The target was the gammaproteobacterial thiosulfate sulfurtransferase GlpE: MQRHFKHISVEDARSLMAEEAVQLVDIRDPDSHAQNHIQGSIRVDNQNLKEFLDQADRKVPLIVYCYHGNASQSAAEFMGQQGFEQAYSLDGGFKRWHDLSQMDHSG

The starting binder was an antibody Fv: VH: EVQLVESGGGLVKPGGSLKLSCAASGFDIDRYLMSWVRQTPEKRLEWVAMIWNSGDLKYYPDSVKGRFTISRDNAKNTLYLQMSSLRSEDTAMYYCARVNVFQGIDYWGQGTLVTVSA VL: DIQMTQSPASQSASLGESVTITCLASQTLLFSLAWYQQKPGKSPQLLIYAADILADGVPSRFSGSGSGTKFSFKISSLQAEDFVSYYCQQYRVLPYTFGGGTKLEIK

Predicted complex (target, then binder):
Amino acid sequence: MQRHFKHISVEDARSLMAEEAVQLVDIRDPDSHAQNHIQGSIRVDNQNLKEFLDQADRKVPLIVYCYHGNASQSAAEFMGQQGFEQAYSLDGGFKRWHDLSQMDHSG
Amino acid sequence: EVQLVESGGGLVKPGGSLKLSCAASGFDIDRYLMSWVRQTPEKRLEWVAMIWNSGDLKYYPDSVKGRFTISRDNAKNTLYLQMSSLRSEDTAMYYCARVNVFQGIDYWGQGTLVTVSA
Amino acid sequence: DIQMTQSPASQSASLGESVTITCLASQTLLFSLAWYQQKPGKSPQLLIYAADILADGVPSRFSGSGSGTKFSFKISSLQAEDFVSYYCQQYRVLPYTFGGGTKLEIK
């Protein structure tokens, strides 16, 4: 069975974001997104999914994240099926992203 | 409160036609992919149709393709299933279903019974 | 099509015991697996999605685990209302497919 998404590490996601425009999608609950999220990310749920899909550029890389990197694999697979040419799931999710960001500023 | 209420089931002879309706309340169906799922007398669950928010994209398994048509009227908050060329194996409880592509089916209706018998 | 093999087809247990139900998928689902409960004469209700996330309002005695092709559903400390039917369902690809169901009966 062909996969329609790829894994991406936090380190590689940072590199990609530094080199290109990237679409970041948060599939966590609204309260979690409101408390803290990756800067520039858009929370997507079923209520705004149609608007997101109608407006999104399928040629721009898409990174999907959740809490820990599990559910985002299924969501990234769905996005790839919708024609996103480079759909990624963020390994470790927001948890790993946040942990690495804290280590970068430990001083 | 989310509710899905199906109607239009009944007894029909093989080769016949029937149109099912599903009235939605508590949410706007124009925000969701919607589906029909049936449960056979043997209690097997079988997906039979899916329709996108716009209504332009529709999907069916081979078992019903060409015989069933899913449609929606977003202004009336209503989902439909037009069934034709009915066969005895189409006998089932038909459920209206709200699809969350990240969660599967998050709400099911009460069901409407379709019996196809000579 | 992805075939879902659910076992056991039926299971007897006593109040307060734990039970485990399994689903095997013929192809990887990643994490796109849901578990439904169906009480007699009622429609299915979502219990678990993304393999291990409890739907809102579902008691913590229910749990799910697994990824890929092997998934488990567990009920701890069985209550009288739990002796009903359960189904798994994959939602990675169309056609969506369901396990054959498990009927849980009180001893």

Numbering runs sequentially along each chain, and residues without a VH or VL label belong to GlpE. VH faced loop residues Asn46 and Gln47, the helix bearing Lys50 and Glu51, and hydrophobic side chains including Ile27, Ala75 and Phe78. VL lay against the N-terminal Met1 and Phe5 and the helical stretch from Asn70 to Glu77. All structures and changes in binding came from computation, and none was checked by experiment. Each mutant was built from, and compared with, the best design so far, the incumbent.

The first mutant changed VH asparagine 53 to lysine and VH valine 99 to serine. Computed binding went down. VH Asn53 had rested against Lys50, whereas the lysine only grazed Asn46 and Gln47, and VH Ser99 lacked the valine's backbone hydrogen bond to Asn46. Repulsion between the lysines may have contributed, but the whole pose shifted, obscuring the cause.

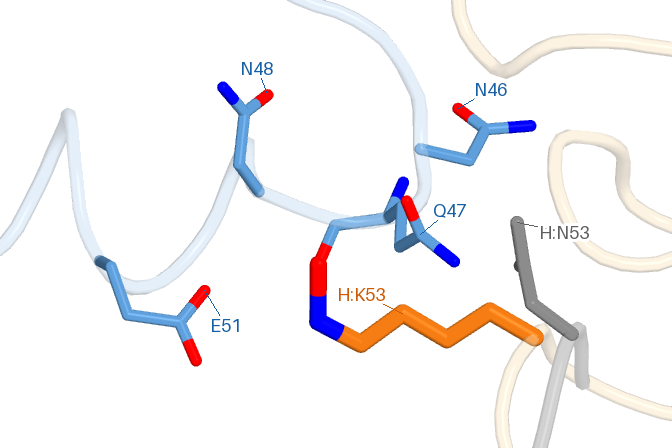
VH asparagine 53 to lysine near Asn46, Gln47 and Glu51, with the old side chain in gray overlaid on the new pose, the new one in orange and the target in blue. Each close-up shows one of several predicted models, with close polar atoms joined by dashes; only those that persist from model to model count as bonds in the text.

Changing VH arginine 31 to threonine, VL leucine 29 to glutamine and VL phenylalanine 31 to lysine was computed to be strongly unfavorable. The mutant could not be placed reliably on GlpE, so its contacts were unknown. It had given up the arginine's salt bridge to Glu51 and the ring lying against Asn70 and Gln73, while VL Leu29 had only skimmed Ser74.

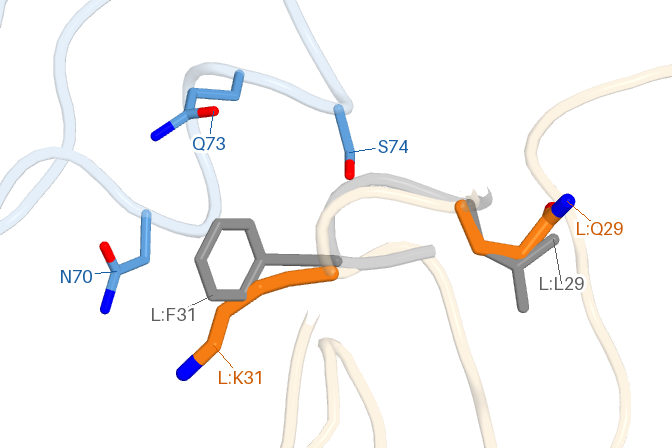
VL leucine 29 to glutamine and phenylalanine 31 to lysine, overlaid on the incumbent's pose near Asn70, Gln73 and Ser74.

With VH leucine 33 to isoleucine, VL phenylalanine 31 to leucine and VL arginine 92 to asparagine, the Fv was predicted to bind far more weakly. Again no dependable pose emerged. VH Leu33 had been marginal, so the likelier costs were the missing VL ring and the charge that had paired with Glu77.

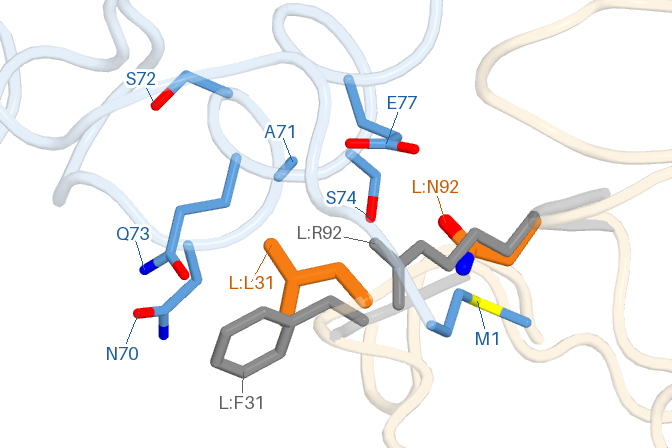
VL phenylalanine 31 to leucine and arginine 92 to asparagine, overlaid on the incumbent's pose near Met1, Asn70 and Glu77.

The next mutant combined VH asparagine 53 to glutamine, VL leucine 30 to tyrosine and VL arginine 92 to threonine. Computed binding fell sharply, and its position on the target was uncertain. Threonine could not replace the salt bridge to Glu77, and tyrosine may have been too bulky where VL Leu30 had met Phe5 and Glu77.

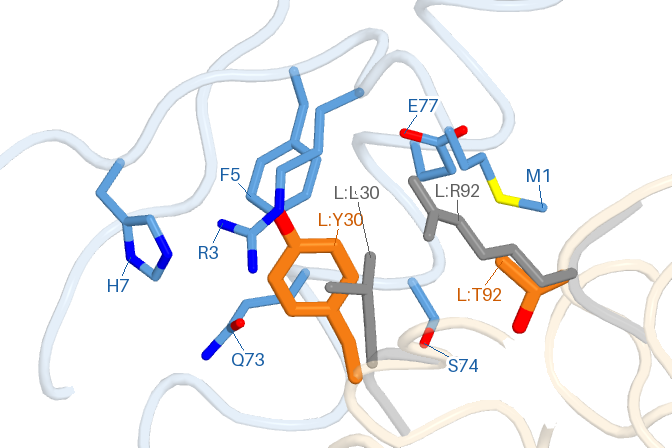
VL leucine 30 to tyrosine and arginine 92 to threonine, overlaid on the incumbent's pose near Met1, Phe5 and Glu77.

VH asparagine 53 to phenylalanine, on its own, was predicted to bind far more tightly and became the incumbent. The ring retained the contact with Lys50 and also reached Leu49, suggesting that leucine and the hydrocarbon stem of lysine offered a surface better suited to a nonpolar partner. VH Val101 gained Leu49 and VH Phe102 gained Asp45, although VH Val99 lost its hydrogen bond and VH Arg31 stopped leaning on Gln47.

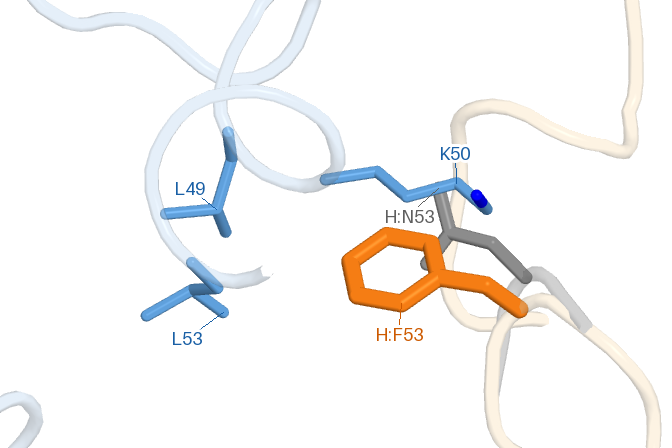
VH asparagine 53 to phenylalanine beside Leu49, Lys50 and Leu53.

VH phenylalanine 102 to threonine was computed to be highly unfavorable. This CDR-H3 ring had spanned Val44, Asp45 and Ala75, but threonine reached only Ala75, probably leaving the space underfilled. Hydrogen bonds from VH Arg31 to Gln47 and from VL Phe31 to Ser74 disappeared too, so the effects extended to both chains.

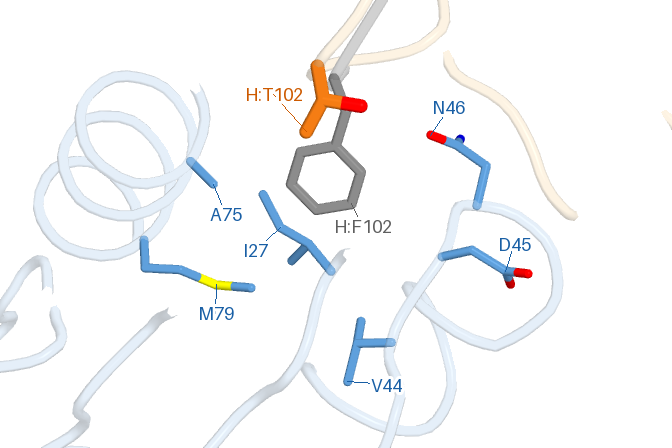
VH phenylalanine 102 to threonine among Ile27, Val44, Asp45 and Ala75.

When VH tyrosine 32 to arginine was paired with VL phenylalanine 31 to tyrosine, computed binding went up, and both mutations were carried forward. The arginine lay against Asn46 as its predecessor had. VL Tyr31 preserved the ring's contacts with Asn70 and Gln73 and added a hydrogen bond to Asn70. A hydroxyl suits that polar neighborhood, though neither mutation was tested alone.

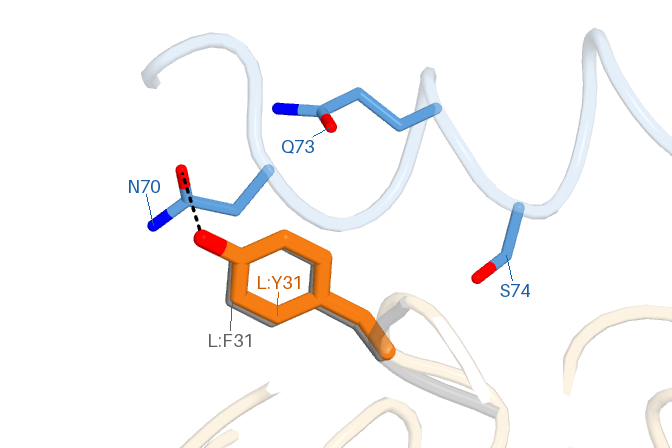
VL phenylalanine 31 to tyrosine beside Asn70, Gln73 and Ser74.

A mutant carrying VH arginine 31 to asparagine, VH valine 101 to isoleucine and VH phenylalanine 102 to methionine was predicted to bind much more weakly. The Glu51 salt bridge was gone. Isoleucine still met Leu49 and Phe78 but lacked the backbone hydrogen bond to Asn46, and methionine kept Ile27 while losing Val44, Asp45 and Ala75. Hydrophobicity alone apparently did not reproduce the fit of CDR-H3.

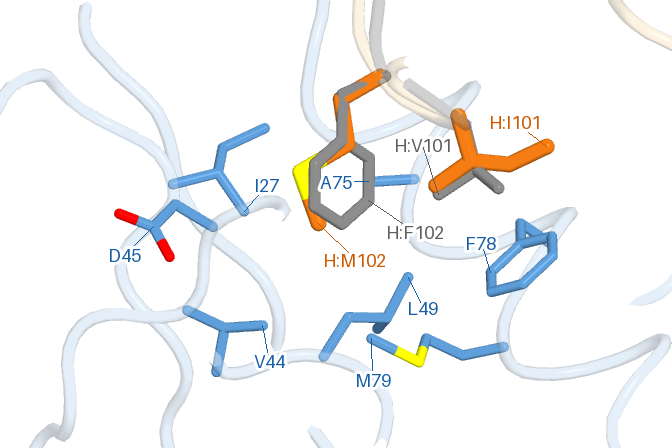
VH valine 101 to isoleucine and phenylalanine 102 to methionine near Ile27, Leu49, Ala75 and Phe78.

Together, VH serine 54 to aspartate, VH leucine 57 to lysine and VL serine 32 to alanine were computed to be favorable, making this the new incumbent. VH Ser54 had had no lasting contact, but aspartate formed a salt bridge with Lys50, a plausible source of the gain. VH Lys57 merely brushed Gln82. VL Ala32 gave up the serine's hydrogen bonds to Ser74, and VL Tyr31 lost its own to Asn70 and Ser74. Meanwhile VL Leu30 settled against Gln73 and Ser74, and VL Ile53 against Tyr67, so improved packing may have offset those losses.

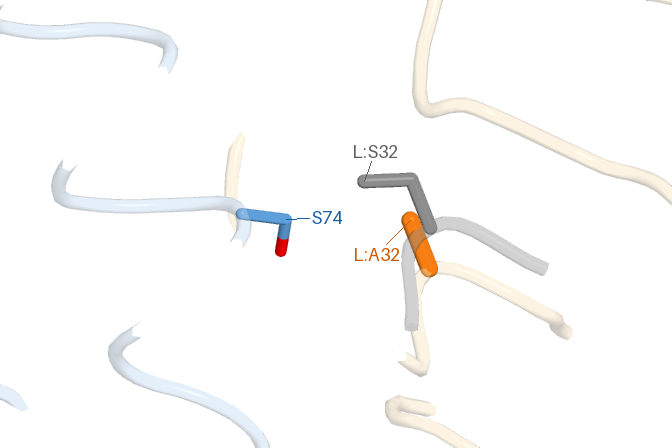
VL serine 32 to alanine beside Ser74.

Next came VL leucine 30 to glutamine, VL alanine 50 to tyrosine and VL arginine 92 to leucine. Computed binding went down. Glutamine lost touch with Glu77, the larger tyrosine found nothing beyond Ala71, and VL Ile53 left Tyr67. VL Leu92 lay against Ser74 and Glu77 without a charge to offer. Removing the arginine's potential repulsion with Arg3 was not enough to rescue this combination.

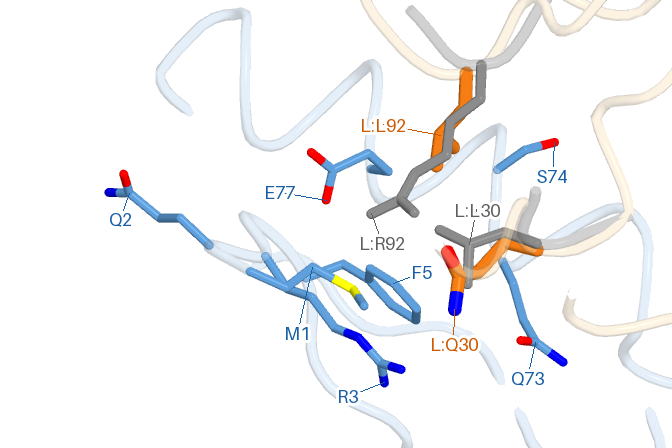
VL leucine 30 to glutamine and arginine 92 to leucine near Arg3, Phe5, Ser74 and Glu77.

VH lysine 57 to threonine with VH valine 99 to histidine was predicted to bind more weakly. Neither position had much direct contact before or after. The salt bridge from VH Asp54 to Lys50 vanished, however, pointing to a possible indirect effect on CDR-H2.

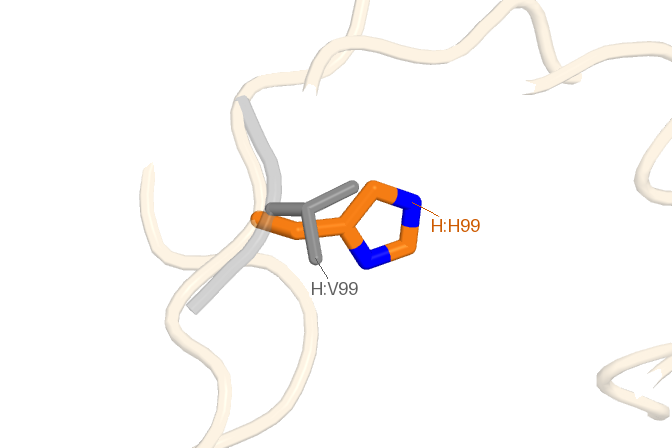
VH valine 99 to histidine, with no target residue near enough to be drawn.

Changing VH arginine 31 to tyrosine and VH asparagine 100 to histidine lowered computed binding greatly. Tyrosine traded the Glu51 salt bridge for glancing contact with Asn46 and Gln47. Histidine still hydrogen-bonded to Asn46, but VH Val101 no longer did, and VH Phe102 left Val44 and Asp45. The larger side chain may have unseated its neighbors.

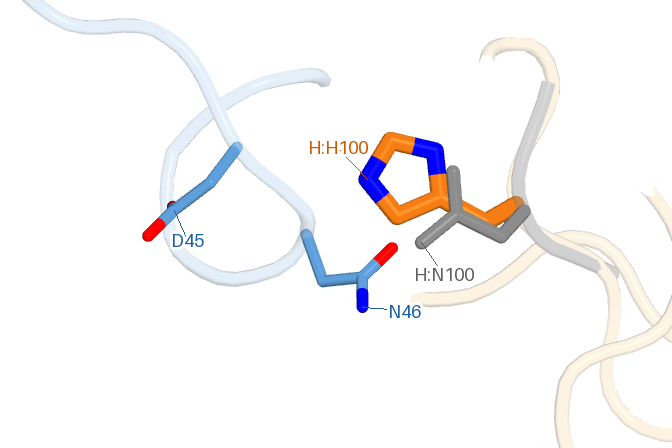
VH asparagine 100 to histidine beside Asp45 and Asn46.

VL valine 93 to threonine left computed binding essentially unchanged, and the incumbent stayed. The similarly shaped but more polar threonine loosened the contact with Met1, suggesting that this contact at the target's terminus contributed little.

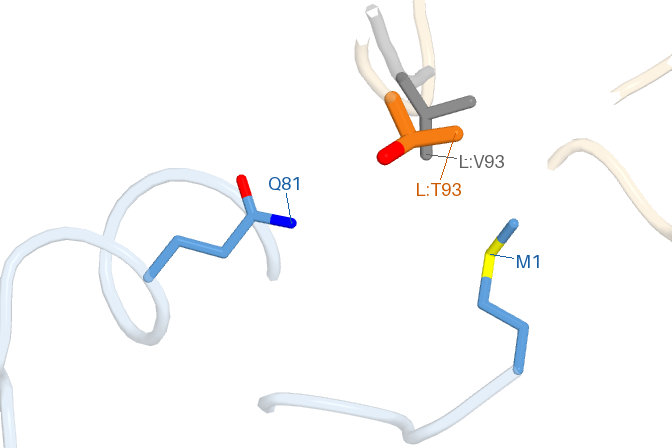
VL valine 93 to threonine near Met1 and Gln81.

The combination of VH phenylalanine 102 to leucine, VL leucine 30 to proline and VL arginine 92 to glutamine was computed to be very unfavorable. Leucine held Ile27 and Ala75 but missed Val44 and Asp45, while VH Val101 lost Leu49 and its hydrogen bond to Asn46. Proline and glutamine both made hydrogen bonds with the Ser74 backbone, yet these apparently could not compensate for poorer packing and the lost Glu77 salt bridge.

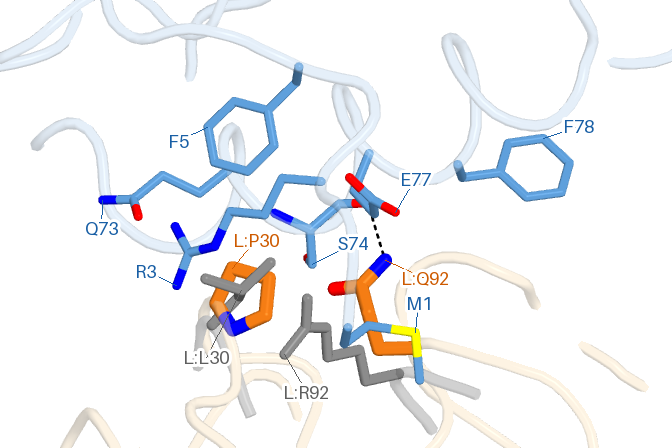
VL leucine 30 to proline and arginine 92 to glutamine near Phe5, Ser74 and Glu77.

With VH asparagine 100 to methionine alone, computed binding dropped steeply. Methionine touched Asn46 without hydrogen-bonding to it, and VH Phe102 again left Val44 and Asp45. Since the histidine mutant had kept the bond and shown the same slippage, asparagine's compact shape probably mattered along with its polarity.

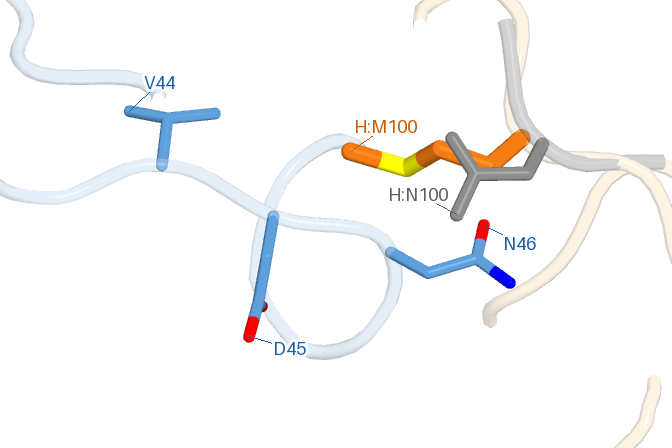
VH asparagine 100 to methionine beside Val44, Asp45 and Asn46.

The mutant with VH arginine 31 to lysine, VL leucine 30 to lysine and VL valine 93 to isoleucine was predicted to bind more weakly. Despite its positive charge, VH Lys31 made no salt bridge with Glu51, perhaps lacking arginine's reach. VL Lys30 retained only Phe5, losing Gln73, Ser74 and Glu77, and VL Ile93 drifted from Met1.

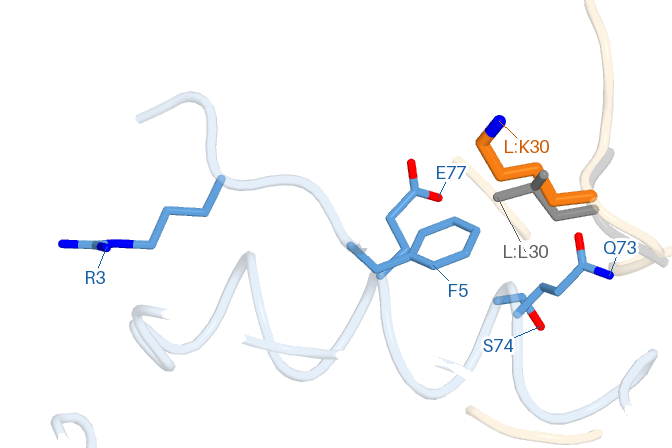
VL leucine 30 to lysine near Phe5, Gln73, Ser74 and Glu77.

The best design overall carried VH Arg32, Phe53, Asp54 and Lys57 with VL Tyr31 and Ala32. It had a confidently modelled interface and was predicted to bind far more tightly than the starting Fv.

Its sequence was: VH: EVQLVESGGGLVKPGGSLKLSCAASGFDIDRRLMSWVRQTPEKRLEWVAMIWFDGDKKYYPDSVKGRFTISRDNAKNTLYLQMSSLRSEDTAMYYCARVNVFQGIDYWGQGTLVTVSA VL: DIQMTQSPASQSASLGESVTITCLASQTLLYALAWYQQKPGKSPQLLIYAADILADGVPSRFSGSGSGTKFSFKISSLQAEDFVSYYCQQYRVLPYTFGGGTKLEIK

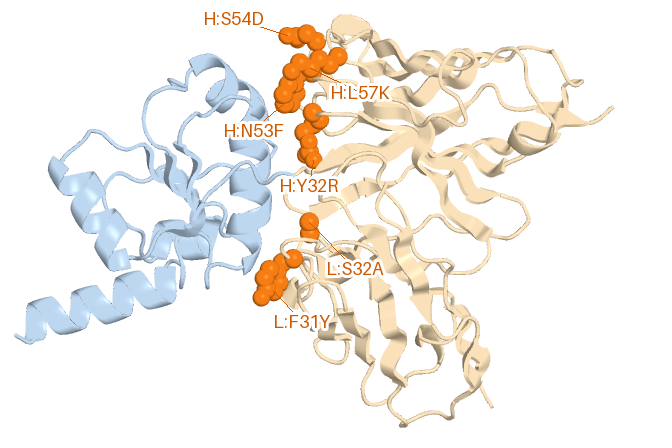
The final complex, with GlpE in pale blue, the Fv in pale orange and the mutated side chains as orange spheres.

Against GlpE, the predictions favored a snug CDR-H3 flanked by aromatic and charged contacts. The clearest preferences, each isolated by a single mutation, were phenylalanine at VH 53 against Leu49 and Lys50, compact, polar asparagine at VH 100 bonded to Asn46, and phenylalanine at VH 102 among Ile27, Val44, Asp45 and Ala75. Between the latter two, VH Val101 bridged Leu49 and Phe78.

Less directly, the combined mutants favored arginines at VH 31 and VL 92 for Glu51 and Glu77, aspartate at VH 54 for Lys50, leucine at VL 30 beside Phe5, and an aromatic ring at VL 31 beside Asn70. VL 93 tolerated threonine. The changes to avoid, by these predictions, were shrinking the VH 102 ring, enlarging VH 100, and replacing either salt-bridging arginine, even with lysine in the case of VH 31.